Designing a nanobody against a hotdog-fold thioesterase, one mutant at a time

The most distinctive residue of this site is a glutamate on a β-strand: a negative charge on a surface that also offers greasy side chains and exposed backbone. A binder has to answer that charge while fitting snugly around it. The target is a hotdog-fold thioesterase from Lentibacter, a member of a family of enzymes that cleave thioester bonds. The binder is a nanobody, a single antibody domain that makes contact mainly through three loops, CDR1 to CDR3. All structures and binding outcomes here are computed, and none has been tested in the lab.

Target sequence: MTLAKDLFDQDQMMQLLGASIIRQVEGCVELEMMVTERMVQKHGTCQGGALFTLADAAFGISANCAGREAVSQHCSITYLRPAHLGEVVVASVSLRTTVGRTSIYDVSLSTEAGGLVAEFRGVARALSK
Starting nanobody: QVKLQESGGGLVQPGGSLRLSCASSVPISTLYRMGWYRQAPGKQRELVAGIAQDGTTDYADSVKGRFTISRDDAKNTVFLQMNSLTTEDTAVYYCNARVKDDGYTYDYWGQGTQVTVSS

A model of the two together, with the target as the first chain:
């Protein structure tokens, strides 16, 4: 019954993706999803938007578990290799830095078979001082 | 709460075939995903093949075209058919079951079965 679990349970996009929590390490979450038929585009590769959505949720949950309510200010993703139908994608979050109200997180997206699929960076802005 | 028992391992010559079986203590139709992993001495455990609840499969590149994962819900058993074996396939093979419960993912592992491909 953690704050991360509450935020995850309230995120209907995570339910739509069929995502789940693997663990929480030092306030950051690790999420996974299986690439399903609804996520694949031509040639059986996972739509980049689905990968972004998983990373964004992992980032947002982690940022809101840092003691202050926060919103996304900027997000970027770099796609490095495809994820294929049936593969399990894991999003692993780490805090890079916090300066004032600004926190920067990195999210790595990977599969067991193929390694690194994408790198995501999220910039969170705390709503309180 | 999910108990898994592997069988079918053994010694085989290069180019040969083996079929591994994994019996589950619970109906496999209720499991989120099952899979086969392997670990060679001095190496990390790696995915070999996975099969989802809906029957979707995935394979490591090193075994694509040679190995086939399948399931028999009536027998609560998952299989790994291994063809065209090479010495690089020598490892302990583990059965894995993933359960999603209350938004969390849990893993259960069998004891492993040794596959040895002699040169």

Numbering simply counts along each chain. The glutamate is the target's E32, and in the starting model the binder's R98, in CDR3, forms a salt bridge with it. Nearby in CDR3, D102 pairs with the target's K5, while G103 and T105 form backbone hydrogen bonds with I21. CDR1 leans on M34, and CDR2 lies near L85, G86 and E87. Each mutant below is compared with the incumbent, the best design so far.

The first mutant carries D58→N in CDR2, and the change is predicted to be harmless but no gain, so the start remains the incumbent. D58 packs against the target's G86 and E87; N58 keeps only G86. The two side chains are nearly the same size, which may be why so little changes.

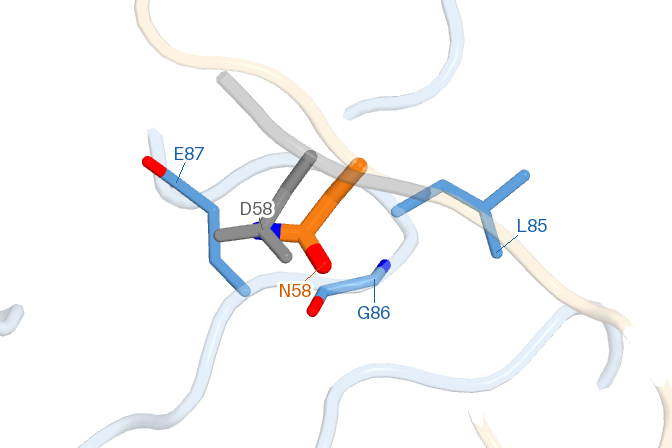
D58→N with the old side chain in gray, the new one in orange and the target's L85, G86 and E87 in blue. Only one of the repeated predictions is pictured each time, with dashes for its possible hydrogen bonds; only those that persist from model to model count as bonds in the text.

Next comes T105→S in CDR3. This mutant is expected to be a stronger binder and becomes the incumbent. T105 hydrogen-bonds to the target's S20 and E32 and pairs with I21 through its backbone. S105 keeps the E32 and I21 bonds but loses the one to S20, so the contacts don't explain the gain. Serine's smaller size may ease the fit.

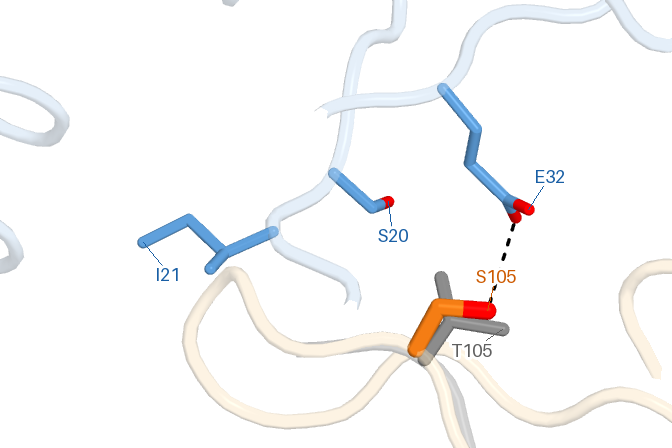
T105→S beside the target's S20, I21 and E32.

The next mutant combines R33→S in CDR1 with Y104→G in CDR3, and it is expected to be a much weaker binder. The incumbent stands. R33 packs on the target's M34 and V88, and Y104 on K5 and I21; with both replaced, the model finds no reliable placement. Both mutations strip away bulk, so lost packing is a likely reason, though the two effects can't be separated.

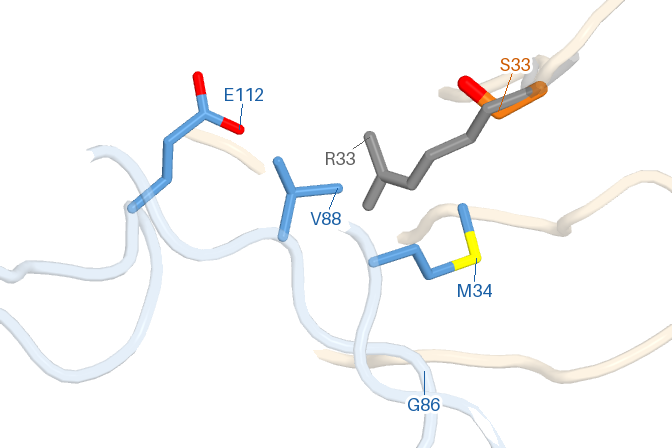
R33→S, laid onto the earlier design's pose, with the target's M34, V88, G86 and E112.

R33 changes again in a mutant pairing R33→H with T56→H in CDR2. Together they are predicted to be helpful, and this mutant is the new incumbent. H33 still packs on M34 but leaves V88, while position 56 moves from L85 and G86 to R38. The whole pose shifts: Y37 gives up its hydrogen bond to E112 for one to the backbone of G86, Q44 gains one to the backbone of A113, and Y32 leaves M34. An aromatic ring against R38 is plausibly favorable, but neither histidine can be credited alone.

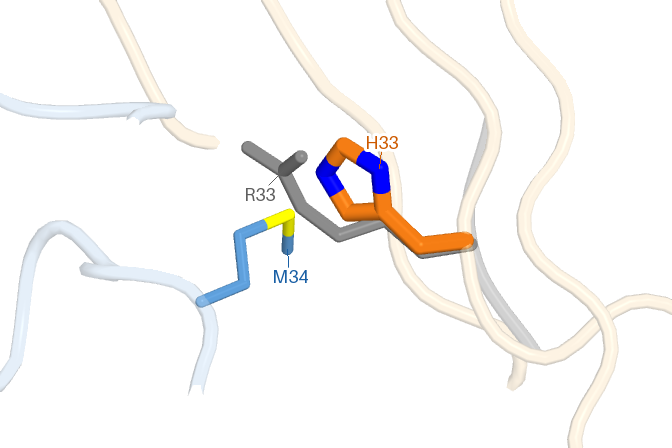
R33→H near the target's M34, with the old binder laid onto the new pose.

Three mutations come together next: I28→V in CDR1, then G103→S and Y104→F in CDR3. The mutant is expected to be a stronger binder and takes over as incumbent. Position 28 has no steady contact with the target before or after. S103 keeps the backbone bond to I21 and adds a hydrogen bond to D9 and packing on K5, F8 and I21. F104 packs on M1 as well as I21, where Y104 had only I21. The added CDR3 contacts probably help, but no single mutation is isolated.

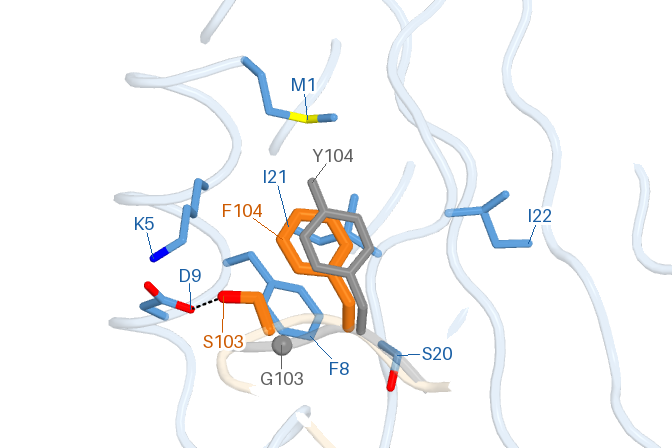
G103→S and Y104→F with the target's M1, K5, F8, D9, S20, I21 and I22.

Now D58→Y is tried alone, and it is predicted to be severely harmful, leaving the incumbent in place. In the shifted pose, D58 hydrogen-bonds to the backbone of the target's E37 and packs on E37 and L85, despite sitting near E37's like charge. Y58 only packs on E37. Two neighbors also lose their hold on E37: Y59 its backbone hydrogen bond and K64 its salt bridge. Tyrosine's much greater bulk may be pushing this edge of CDR2 away.

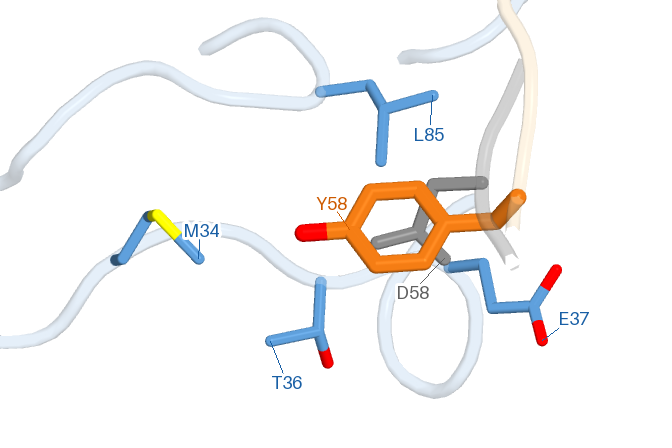
D58→Y beside the target's M34, T36, E37 and L85.

A milder change at the same position, D58→E, arrives with Y32→F in CDR1. The pair ranks level with the incumbent, which is kept. F32, like Y32, only grazes the target's G18. E58 keeps the hydrogen bond to E37's backbone but drops L85, and Y59's backbone bond to E37 disappears. Both replacements preserve the character of the original, an acid for an acid and a ring for a ring, which may explain the small effect.

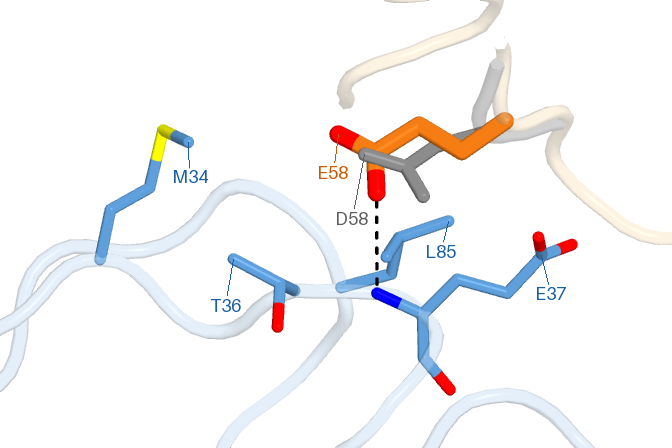
D58→E with the target's M34, T36, E37 and L85.

Y32→Q, H56→E and S103→E form the next mutant, which is expected to be a far weaker binder, so the incumbent holds. Y32's touch on G18, H56's packing on R38 and S103's contacts with K5, F8, D9 and I21 all lose their dependable model. One plausible problem is E103, which would bring a negative charge toward the target's D9, but the blame can't be divided among the three.

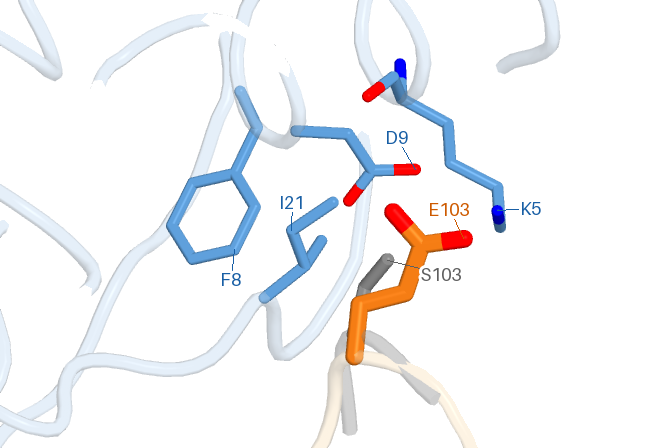
S103→E, laid onto the earlier design's pose, near the target's K5, F8, D9 and I21.

Y32→N is then tested by itself. It is predicted to be very harmful, and the incumbent is unchanged. That is surprising for a residue that only grazes G18, and the listed contacts don't account for it. Asparagine lacks the aromatic ring that phenylalanine kept, so the ring may matter more to the loop than to the target.

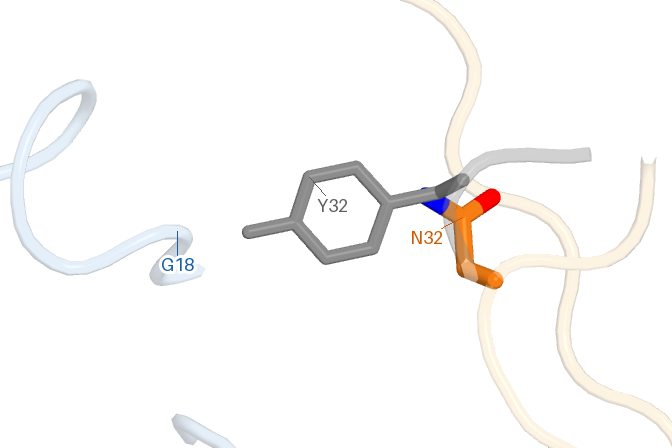
Y32→N beside the target's G18.

Another CDR1 mutant joins Y32→E to H33→N, and it too is expected to be a much weaker binder than the incumbent, which remains. The model no longer places either residue with confidence, including H33, which had packed on M34. Both mutations remove an aromatic ring, a likely but unseparated cause.

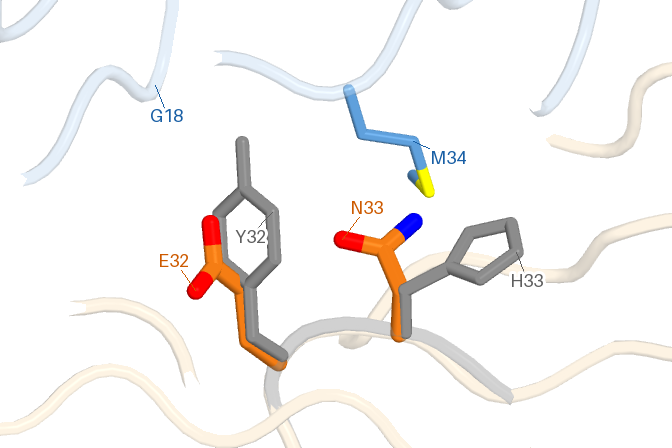
H33→N and Y32→E, laid onto the earlier design's pose, with the target's G18 and M34.

In CDR3, D102→N is combined with F104→W, and the result is predicted to be strongly harmful; the incumbent stays. D102 forms a salt bridge with the target's K5, though it also lies near the like-charged D9. Asparagine has no charge with which to keep that bridge. Tryptophan is also larger than the phenylalanine that packs on M1 and I21, so either mutation could be at fault.

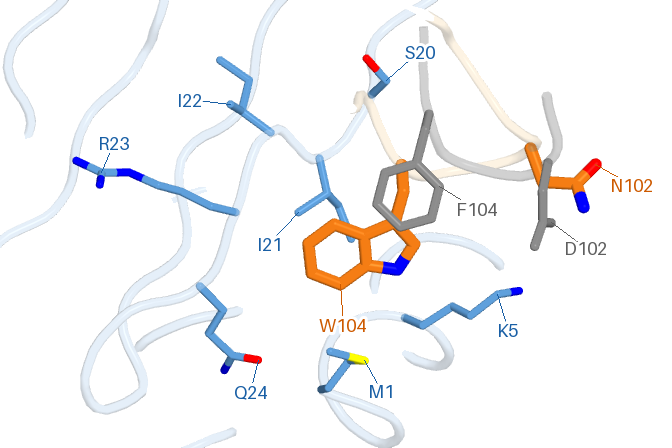
F104→W and D102→N among the target's M1, K5, S20, I21, I22, R23 and Q24.

The following mutant carries Y59→I, K100→R and S105→G. It is expected to be a far weaker binder, and the incumbent survives. Y59 offers E37 a backbone hydrogen bond, K100 hydrogen-bonds to S20 and to the backbone of G18 and A19, and S105 hydrogen-bonds to S20. Glycine has no side chain to replace serine's, which may contribute, but K100→R keeps the charge and the trio can't be untangled.

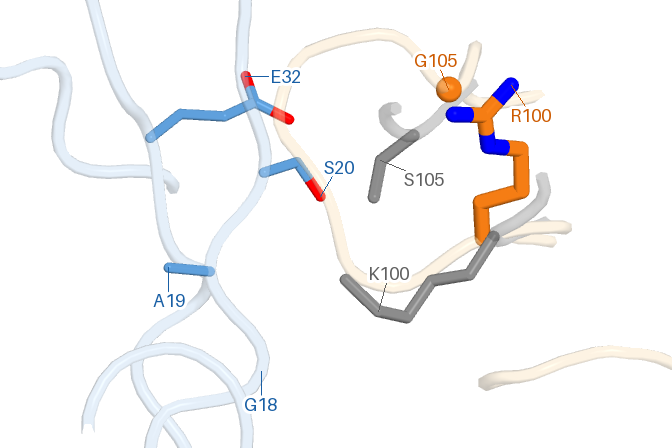
K100→R and S105→G, laid onto the earlier design's pose, with the target's G18, A19, S20 and E32.

D58→H and D102→W come next, a pair predicted to be badly harmful, so the incumbent is retained. Each removes an acid: D58 from its place by E37 and L85, D102 from its salt bridge with K5. Losing the charge opposite K5 is a reasonable suspect, with the share of each mutation unknown.

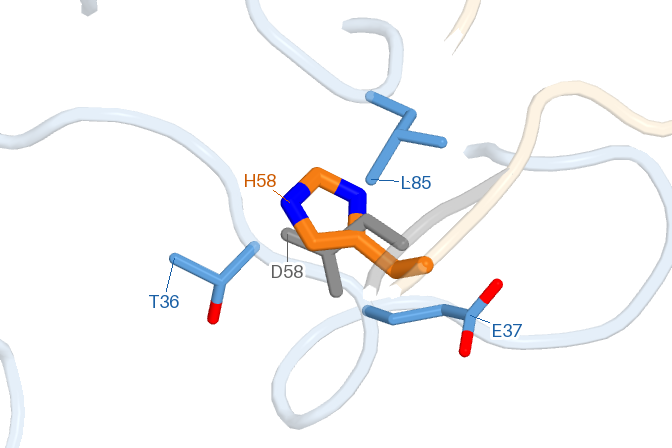
D58→H, laid onto the earlier design's pose, beside the target's T36, E37 and L85.

Attention returns to E32 with R98→Y, made together with S105→D. This mutant is expected to be a much weaker binder, and the incumbent stands. R98 both bridges to E32 and packs on M34, while S105 hydrogen-bonds to S20. Tyrosine can't supply the positive charge that answers E32, a likely cost, although S105→D may add its own.

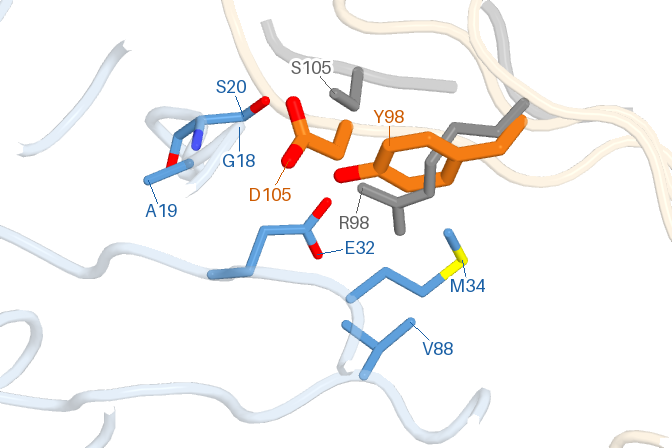
R98→Y and S105→D, laid onto the earlier design's pose, with the target's G18, A19, S20, E32, M34 and V88.

One more CDR2 mutant pairs T57→A with D58→E, and it is predicted to be severely harmful, so the incumbent is kept. T57 had only a slight contact with E37, and A57 has none that lasts. E58 holds L85 but loses E37. The pose shifts: S105 gains bonds to I21 and E32, while Y37 lets go of G86 and L47 of L85. The lost framework contacts may outweigh the gains. D58→E was tolerated alongside Y32→F, so T57→A is suspect, but it is never tested alone.

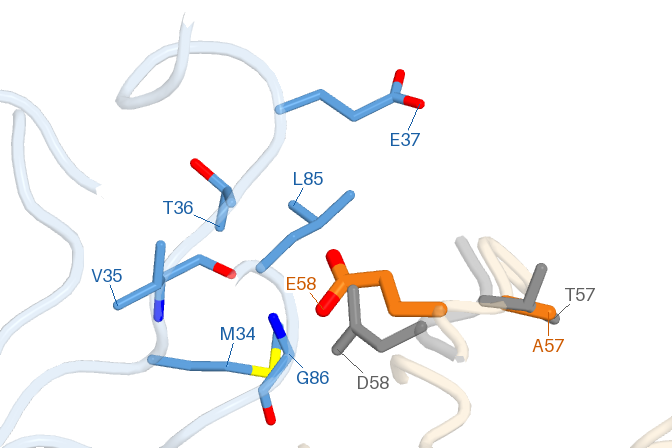
D58→E and T57→A with the target's M34, V35, T36, E37, L85 and G86, the old binder laid onto the new pose.

The overall best is therefore the mutant that added I28→V, G103→S and Y104→F to T105→S, R33→H and T56→H. It is expected to bind far more strongly than the start, though confidence in its modeled interface is only moderate.

Final nanobody: QVKLQESGGGLVQPGGSLRLSCASSVPVSTLYHMGWYRQAPGKQRELVAGIAQDGHTDYADSVKGRFTISRDDAKNTVFLQMNSLTTEDTAVYYCNARVKDDSFSYDYWGQGTQVTVSS

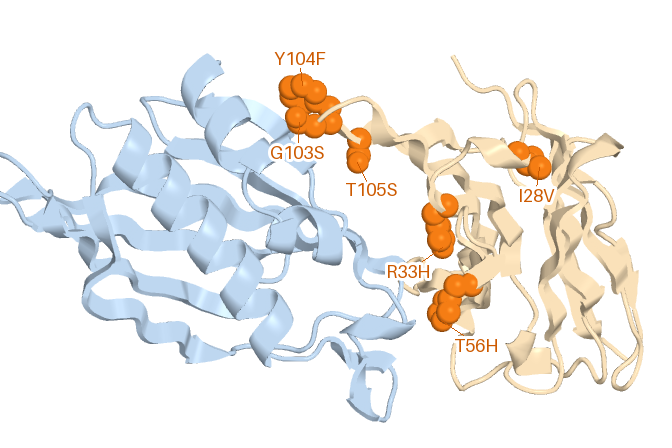
The whole final complex, with the target in pale blue, the binder in pale orange and the side chains that differ from the start as orange spheres.

What do the predictions favor against this target? Above all, matched charges in CDR3: a positive side chain at 98 to answer E32 and an acid at 102 to answer K5. Every mutant that gave up either one fell far behind, though always with a second mutation present. Between and beside them, small polar residues suit 103 and 105, along S20 and I21, and only the threonine-to-serine step at 105 is proven alone in the model. A flat hydrophobic ring suits 104, against M1 and I21; glycine and tryptophan there appeared only in losing combinations.

In CDR1, keep an aromatic ring at 32, even though it hardly meets the target, and favor histidine at 33 against M34. In CDR2, histidine at 56 goes well with R38, and 58 is best left as a compact aspartate by E37 and L85. Asparagine was tolerated there in the earlier pose and glutamate in one of two pairings, but tyrosine was not. What to avoid, then, is bulk at 58, loss of the ring at 32, and, more tentatively, extra negative charge near D9 or E32.